Biochemist: What are the two sequences?

Structural biologist: The target is tRNA (cytidine(34)-2'-O)-methyltransferase from Alphaproteobacteria: MVGSLIMRIALFQPGIPQNVGACIRLTACFGLGLDVIEPCSFPLNDKSLKRAALDYGSLSHLTRHDSWETFLKAPERVDGRLLLFTTKGATPFHRFSFEPGDTLLFGNESRGAPEEVHAAAHGRIVIPIRPEARSMNLATTAAMALGEALRQTGGFPEAG

The starting design is a 63-residue minibinder: GRFPDVDEIFENRPLYEDLDLAGARKALRAFVEENPDEDDDDEYSDEELDQHVLNIRKLLKQQ

Predicted complex (target, then binder):
């Protein structure tokens, strides 16, 4: 197996800087990679990302991909599964079996993901919520997904 | 100011696709100035806004 298998969060063209900042902090807390797939509707630059991430000065775990195709071929994720969080034809996340090299992919907050992204996914996962509820915040959704995935794979860091 | 979200970009497609780069930059700057946020002390250079217009155009090509 080439390189270390680590779980990753990937954001497809996120539209809200605060959600990206929250995911930067989330993945940093667990020593995980974060992929952001451009283009985004706001400038994805160091100034905006550091502001959105608040106390975290390092962005070394963040990879910015200038296109979907570049992300698909990225060496750090290509050997793992690509799992799209979506309501379309999806398995509930608590019934899905996660693996250490999985990439947990989340679509744009308002538009989700286009068909080519759906077609490339190795699995589709949903976090079930009440039928009458509005959708959850992107970063909250990512945190819940990661919590279950790390629980299953034994990926939580040792307590200090 | 805040930048237009993806829905606002699609609703105003001609401002970003049908004008030359300088015209699209002016439209983008006007939007940012008309939509203040907590970080309104930020200024963006013409080059920074031009680069973002190019990103907006990439978004508009998605189907």
């Amino acid at each position: 197996m080439v390189g270390s298998l680590i779980m990753r969060i990937a954001l497809f063209q996120p539209g809200i800087p605060q959600n990206v900042g929250a995911c930067i902090r989330l993945t940093a807390c667990f020593g995980l990679g974060l992929d952001v797939i451009e283009p985004c509707s706001f400038p994805l630059n160091d100034k905006s990302l550091k502001r959105a991430a608040l106390d975290y000065g390092s962005l070394s775990h963040l990879t910015r991909h200038d296109s979907w195709e570049t992300f698909l071929k990225a060496p750090e994720r290509v050997d793992g599964r690509l799992l799209l969080f979506t309501t379309k034809g999806a398995t509930p996340f608590h019934r899905f079996s996660f693996e250490p090299g999985d990439t947990l992919l989340f679509g744009n907050e308002s538009r989700g993901a286009p068909e080519e992204v759906h077609a490339a996914a190795h699995g589709r996962i949903v976090i079930p919520i009440r039928p009458e509820a509005r959708s959850m915040n992107l970063a909250t959704t990512a945190a819940m997904a990661l919590g279950e995935a790390l629980r299953q794979t034994g990926g939580f860091p040792e307590a200090g | 100011g805040r930048f237009p979200d993806v829905d606002e970009i699609f609703e105003n497609r001609p401002l970003y696709e049908d004008l030359d780069l300088a015209g699209a930059r002016k439209a983008l700057r006007a939007f940012v100035e008309e939509n203040p946020d907590e970080d309104d002390d930020d200024e963006y250079s013409d080059e920074e806004l031009d680069q973002h217009v190019l990103n907006i155009r990439k978004l508009l090509k998605q189907q």

Biochemist: Where does the binder sit?

Structural biologist: Mostly against loops. The target's site includes the stretch E38, P39, C40, S41, F42 and P43, along with Q13, D66, S67, N108, S110 and R111, plus R51 on a helix. The binder meets it with its first and third helices and some loop residues. All the structures here are computed, and every gain or loss in binding is a prediction, not a measurement. Each design is compared with the working design, the best up to that point.

Biochemist: What does F3D do to the binder?

Structural biologist: It is predicted to bind much more weakly. F3, in the binder's opening loop, lays its ring against the target's F42 and P43. With aspartate, the complex has no reliable modelled arrangement. A short, charged side chain is probably a poor cover for that nonpolar patch.

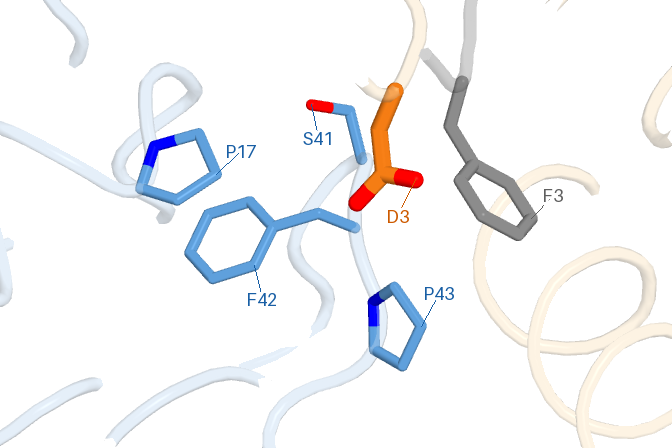
F3D near the target's P17, S41, F42 and P43, with the old side chain in gray, the new one in orange and target residues in blue. In every panel, a dashed line is a polar contact in that particular model; some don't hold up in repeat predictions, and the text doesn't count them.

Biochemist: And F10R?

Structural biologist: That ranks worse. F10, on the binder's first helix, rests against the target's R111, while the replacement arginine finds no lasting partner. An aromatic face suits arginine's flat, positive guanidinium group, whereas another positive charge would tend to repel it.

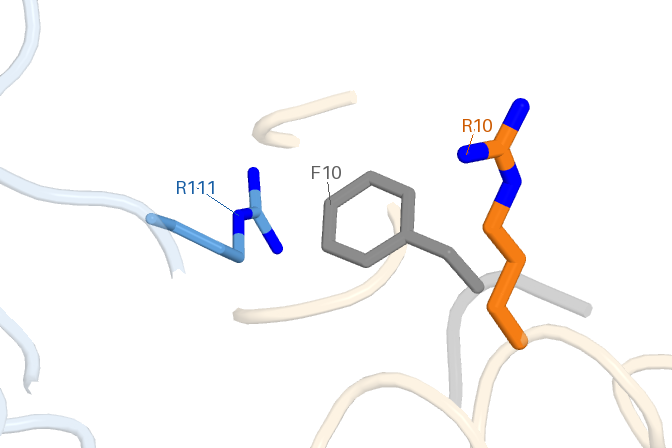
F10R shown with the target's R111.

Biochemist: How does D7Y fare?

Structural biologist: It comes out far behind in the prediction. D7 sits about a helical turn from F10 on the binder and forms a salt bridge with the target's R111. The tyrosine design cannot be placed with confidence. Losing the negative charge is a likely cause, though the added bulk could also matter.

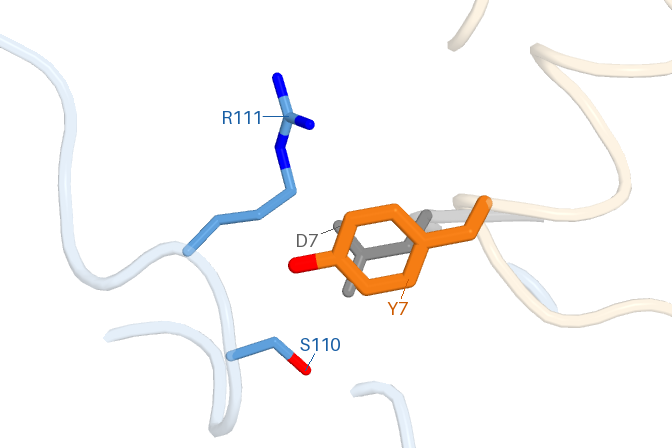
D7Y beside the target's S110 and R111.

Biochemist: What about D42N?

Structural biologist: It is expected to reduce affinity. D42, in a binder loop, makes a salt bridge with the target's R51, but asparagine only grazes the target's K47. The binder's D39 also loses its packing and salt bridge with R51. Since asparagine is nearly the same shape as aspartate, the charge may be what helps hold this loop in place.

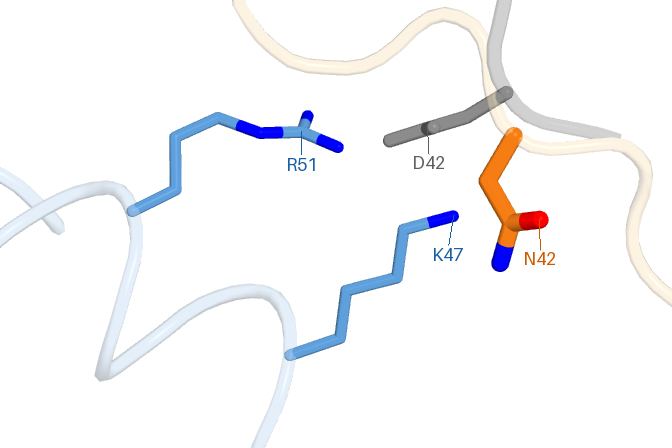
D42N with the target's K47 and R51.

Biochemist: What happens with K58R?

Structural biologist: It is predicted to strengthen binding, and it joins the working design. K58, on the binder's third helix, lies against the target's P39. Arginine keeps that contact and adds a hydrogen bond to the backbone of the target's D66. Its longer reach and broad hydrogen-bonding tip plausibly let it serve both partners at once.

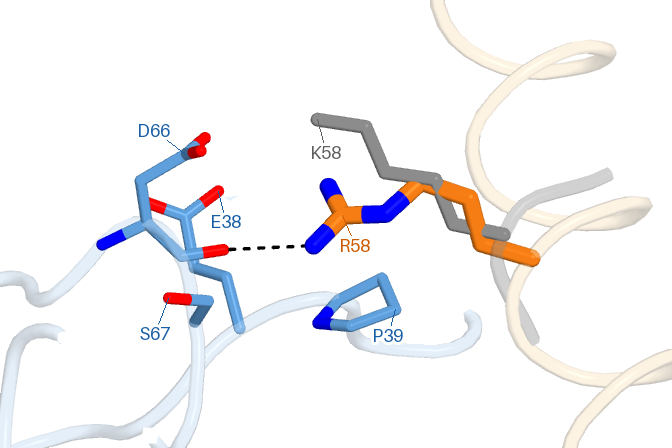
K58R among the target's E38, P39, D66 and S67.

Biochemist: How does F10W compare?

Structural biologist: It ranks about the same, so the working design keeps phenylalanine. Tryptophan leans on the target's R111 as phenylalanine does. Taken with F10R, this suggests that an aromatic face is useful here, but that enlarging it adds little.

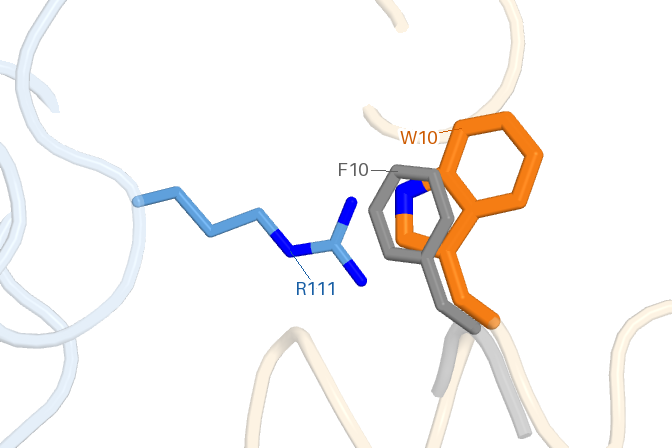
F10W alongside the target's R111.

Biochemist: What does the prediction say about L59K?

Structural biologist: It ranks far worse. L59, on the binder's third helix, nestles against the target's P39 and S41, and with lysine no dependable binding pose emerges. Lysine trades a branched, nonpolar tip for a charged one, which would probably be costly to tuck against the target.

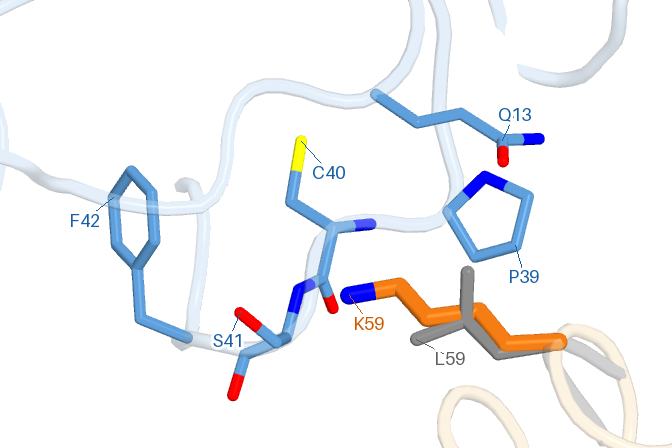
L59K, with the variant overlaid on the earlier design's pose, near the target's Q13, P39, C40, S41 and F42.

Biochemist: And L59W?

Structural biologist: It is predicted to weaken binding greatly. Tryptophan still touches the target's S41, but leaves P39 for C40 and R111. Elsewhere, the binder's Q51 meets the target's P43, and the binder's N55 hydrogen-bonds to the target backbone at C40 and F42. Meanwhile the binder's F3 comes off the target's F42 and P43, and its I9 comes off S41. I infer that the large ring shifts the binder, and that the new contacts do not make up for those lost.

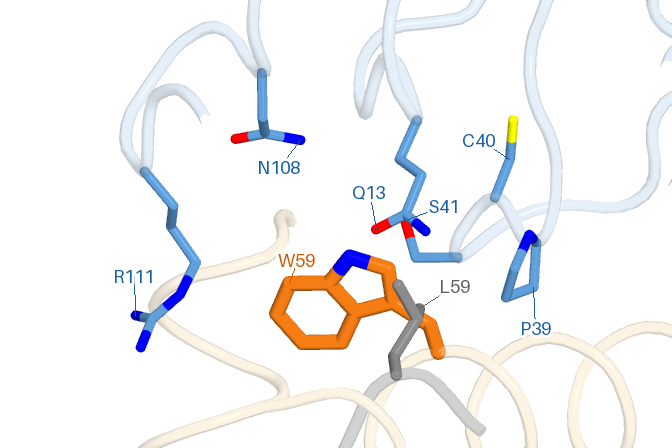
L59W with the target's Q13, P39, C40, S41, N108 and R111.

Biochemist: Where does D5Q land?

Structural biologist: It comes out behind in the prediction. D5, in the binder's opening loop, only brushes the target's S41, and glutamine makes similarly faint contact with G15, I16 and S41. Farther away, the binder's D40 gains packing and a salt bridge with the target's R51, while the binder's D39 loses its packing there. These changes don't clearly explain the result.

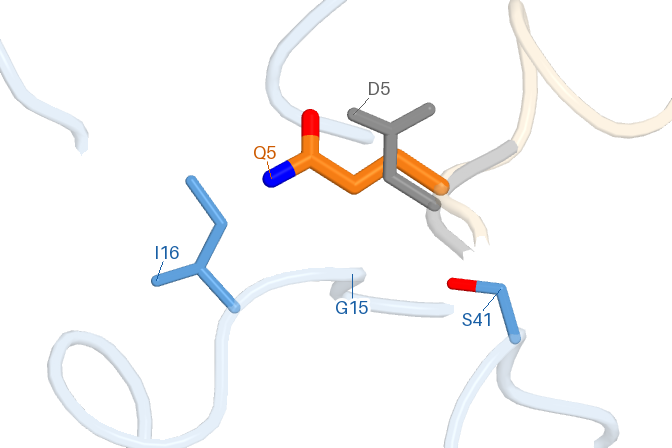
D5Q near the target's G15, I16 and S41.

Biochemist: What about L59V?

Structural biologist: That is expected to reduce affinity sharply. Leucine reaches the target's P39 and S41, but the valine design has no trustworthy pose. Valine is nonpolar too, yet shorter and branched closer to the backbone. With lysine and tryptophan also far behind, the position seems to depend on leucine's particular size and shape as well as its nonpolar character.

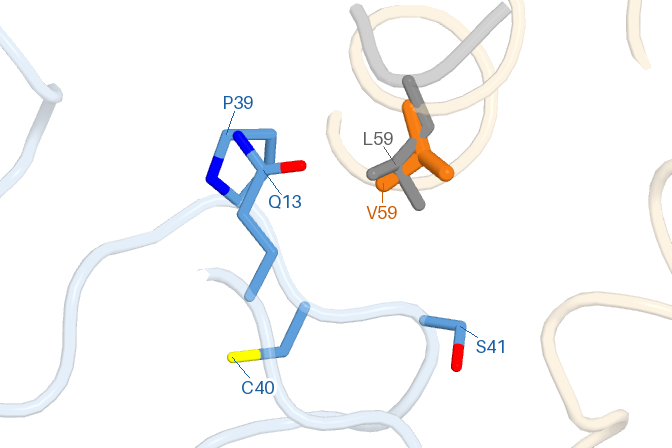
L59V beside the target's Q13, P39, C40 and S41.

Biochemist: How does H52Q do?

Structural biologist: It is predicted to bind more tightly, so the working design now carries H52Q + K58R. H52, on the binder's third helix, hydrogen-bonds to the backbone of the target's S41 and sits against S41, F42 and P43. Glutamine keeps the hydrogen bond and the packing with F42 and P43, and also hydrogen-bonds to the backbone of C40. Its flexible amide can both donate and accept, which may match this loop's exposed backbone better than a rigid ring does.

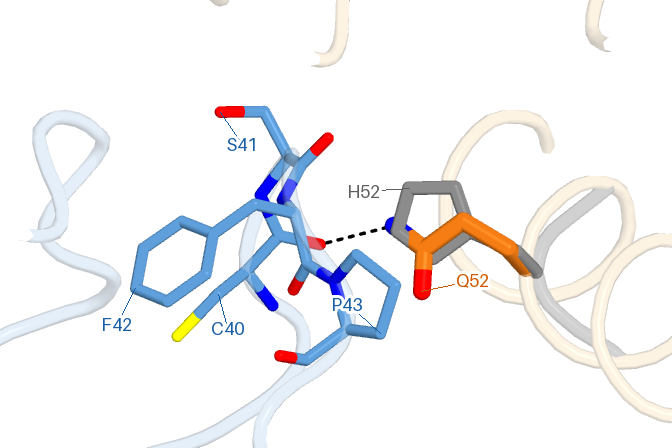
H52Q with the target's C40, S41, F42 and P43.

Biochemist: What follows from R58L?

Structural biologist: The design ranks worse. Leucine still touches the target's P39, but cannot make arginine's hydrogen bond to the D66 backbone. Lysine, arginine and leucine all contact the proline, so arginine's advantage probably lies in that polar link.

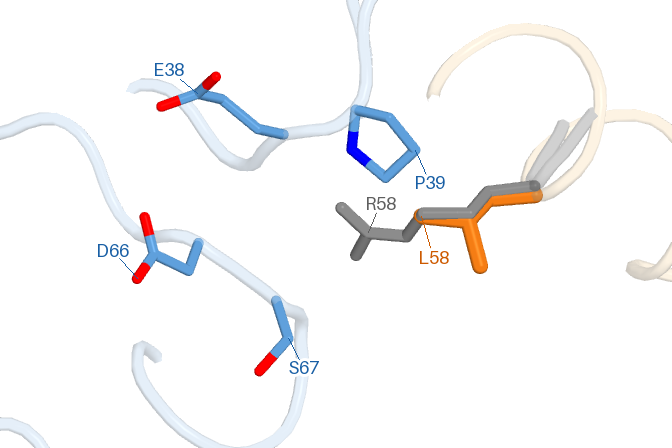
R58L among the target's E38, P39, D66 and S67.

Biochemist: And K61A?

Structural biologist: Predicted binding is essentially unchanged, and the mutation is not kept. Position 61 is on the binder's third helix, but neither lysine nor alanine holds a contact with the target, so trimming the side chain appears to cost the interface little.

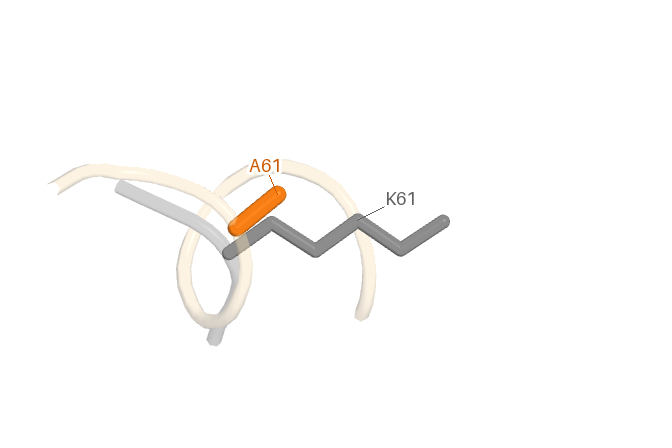
K61A, with no target residue close enough to be drawn.

Biochemist: How does F3M turn out?

Structural biologist: It is predicted to bind more weakly. Methionine meets the same target residues as phenylalanine, F42 and P43, so the contacts alone don't account for the difference. A flat, rigid ring may fit these two rings better than a flexible chain. Methionine's predicted loss is milder than aspartate's, which fits a preference for nonpolar side chains here.

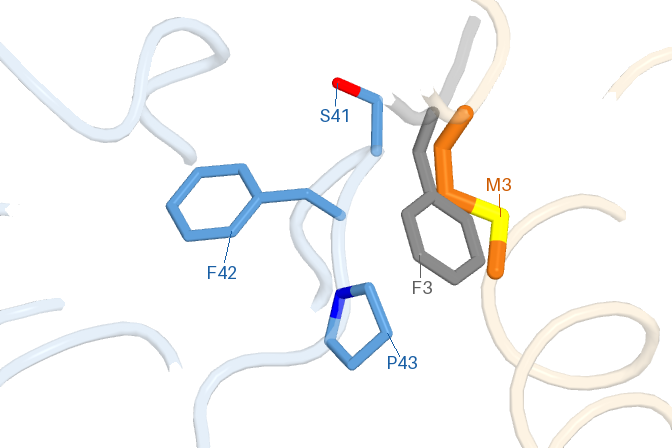
F3M next to the target's S41, F42 and P43.

Biochemist: What does D41Y do?

Structural biologist: It comes out level in the prediction, so the working design stays as it is. Position 41 lies in the binder's acidic loop, and neither aspartate nor tyrosine engages the target consistently. That probably explains why such a large chemical change matters so little.

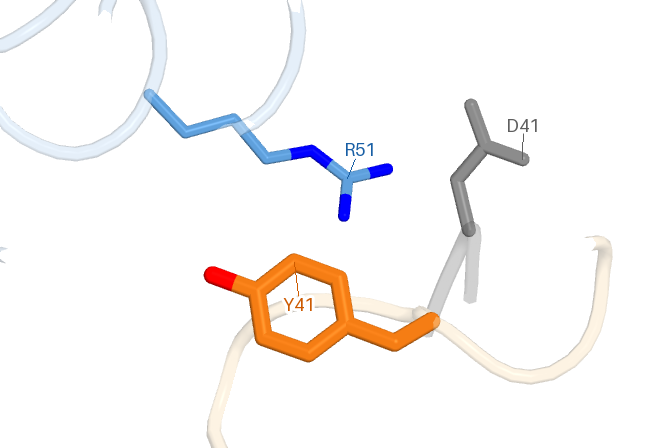
D41Y, with the old binder overlaid on the new pose, shown with the target's R51.

Biochemist: And D39S?

Structural biologist: It ranks about the same and is not carried forward. The binder's D39, in that same loop, forms a salt bridge with the target's R51 in the starting design, but only skims it in the working design. Serine rests against R51 with no predicted benefit. The charge at this position seems dispensable in this context.

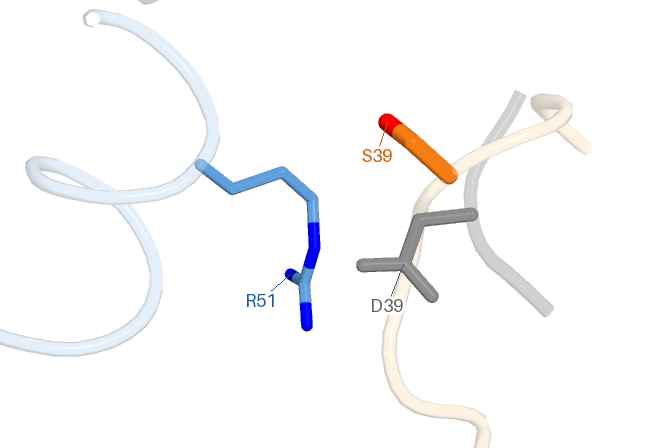
D39S beside the target's R51.

Biochemist: What is the outcome for D7W?

Structural biologist: It falls far behind in the prediction. Aspartate's salt bridge with the target's R111 is no longer possible, and the binder's placement becomes uncertain, as with tyrosine. So although a ring suits the binder's position 10, neither ring substitutes for the acid at position 7. Both are large and uncharged, so these designs cannot separate charge from size.

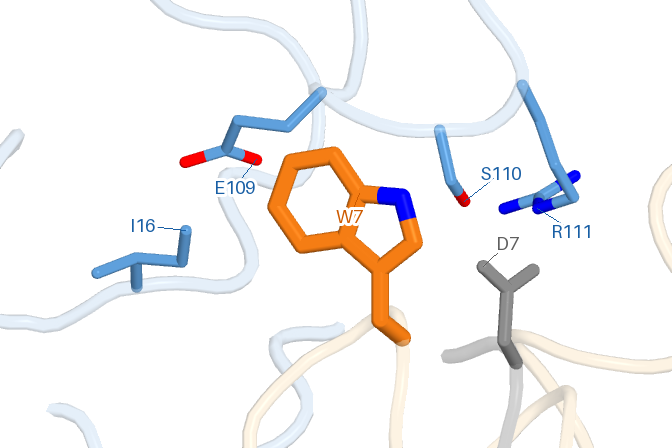
D7W with the target's I16, E109, S110 and R111.

Biochemist: Which design is best overall?

Structural biologist: The one with H52Q + K58R, which ranks far better than the start and has a confidently predicted interface. Its sequence is: GRFPDVDEIFENRPLYEDLDLAGARKALRAFVEENPDEDDDDEYSDEELDQQVLNIRRLLKQQ

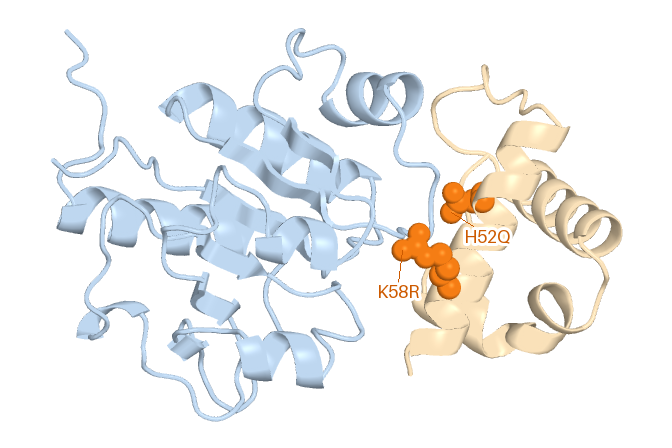
The whole final complex, with the target in pale blue, the binder in pale orange and the side chains that differ from the start as orange spheres.

Biochemist: So what does this target want from a binder?

Structural biologist: The predictions favor close packing along the target's loop from P39 to P43, combined with hydrogen bonds to exposed backbone. On the binder, that means phenylalanine at 3 against F42 and P43, and leucine at 59 against P39 and S41. It also means glutamine at 52 for the backbone of C40 and S41, and arginine at 58 to span P39 and the D66 backbone. For the target's R111, they favor aspartate at binder position 7 and an aromatic ring at 10.

The binder's V6, I9, N55 and Q62 also contact the target's R111, S41, P39 and Q13, respectively, but no mutation tests them. Binder positions 39, 41 and 61 tolerate the changes tried. Its D5 and D42 are worth keeping, since their neutral replacements rank worse, although the salt bridges to the target's R51 are not among the final design's contacts.

The predictions argue against a positive charge at binder position 10, or a side chain at 58 that cannot hydrogen-bond. The largest predicted losses come from an acid at 3, a bulky ring at 7, and a charged, larger or smaller replacement for leucine at 59.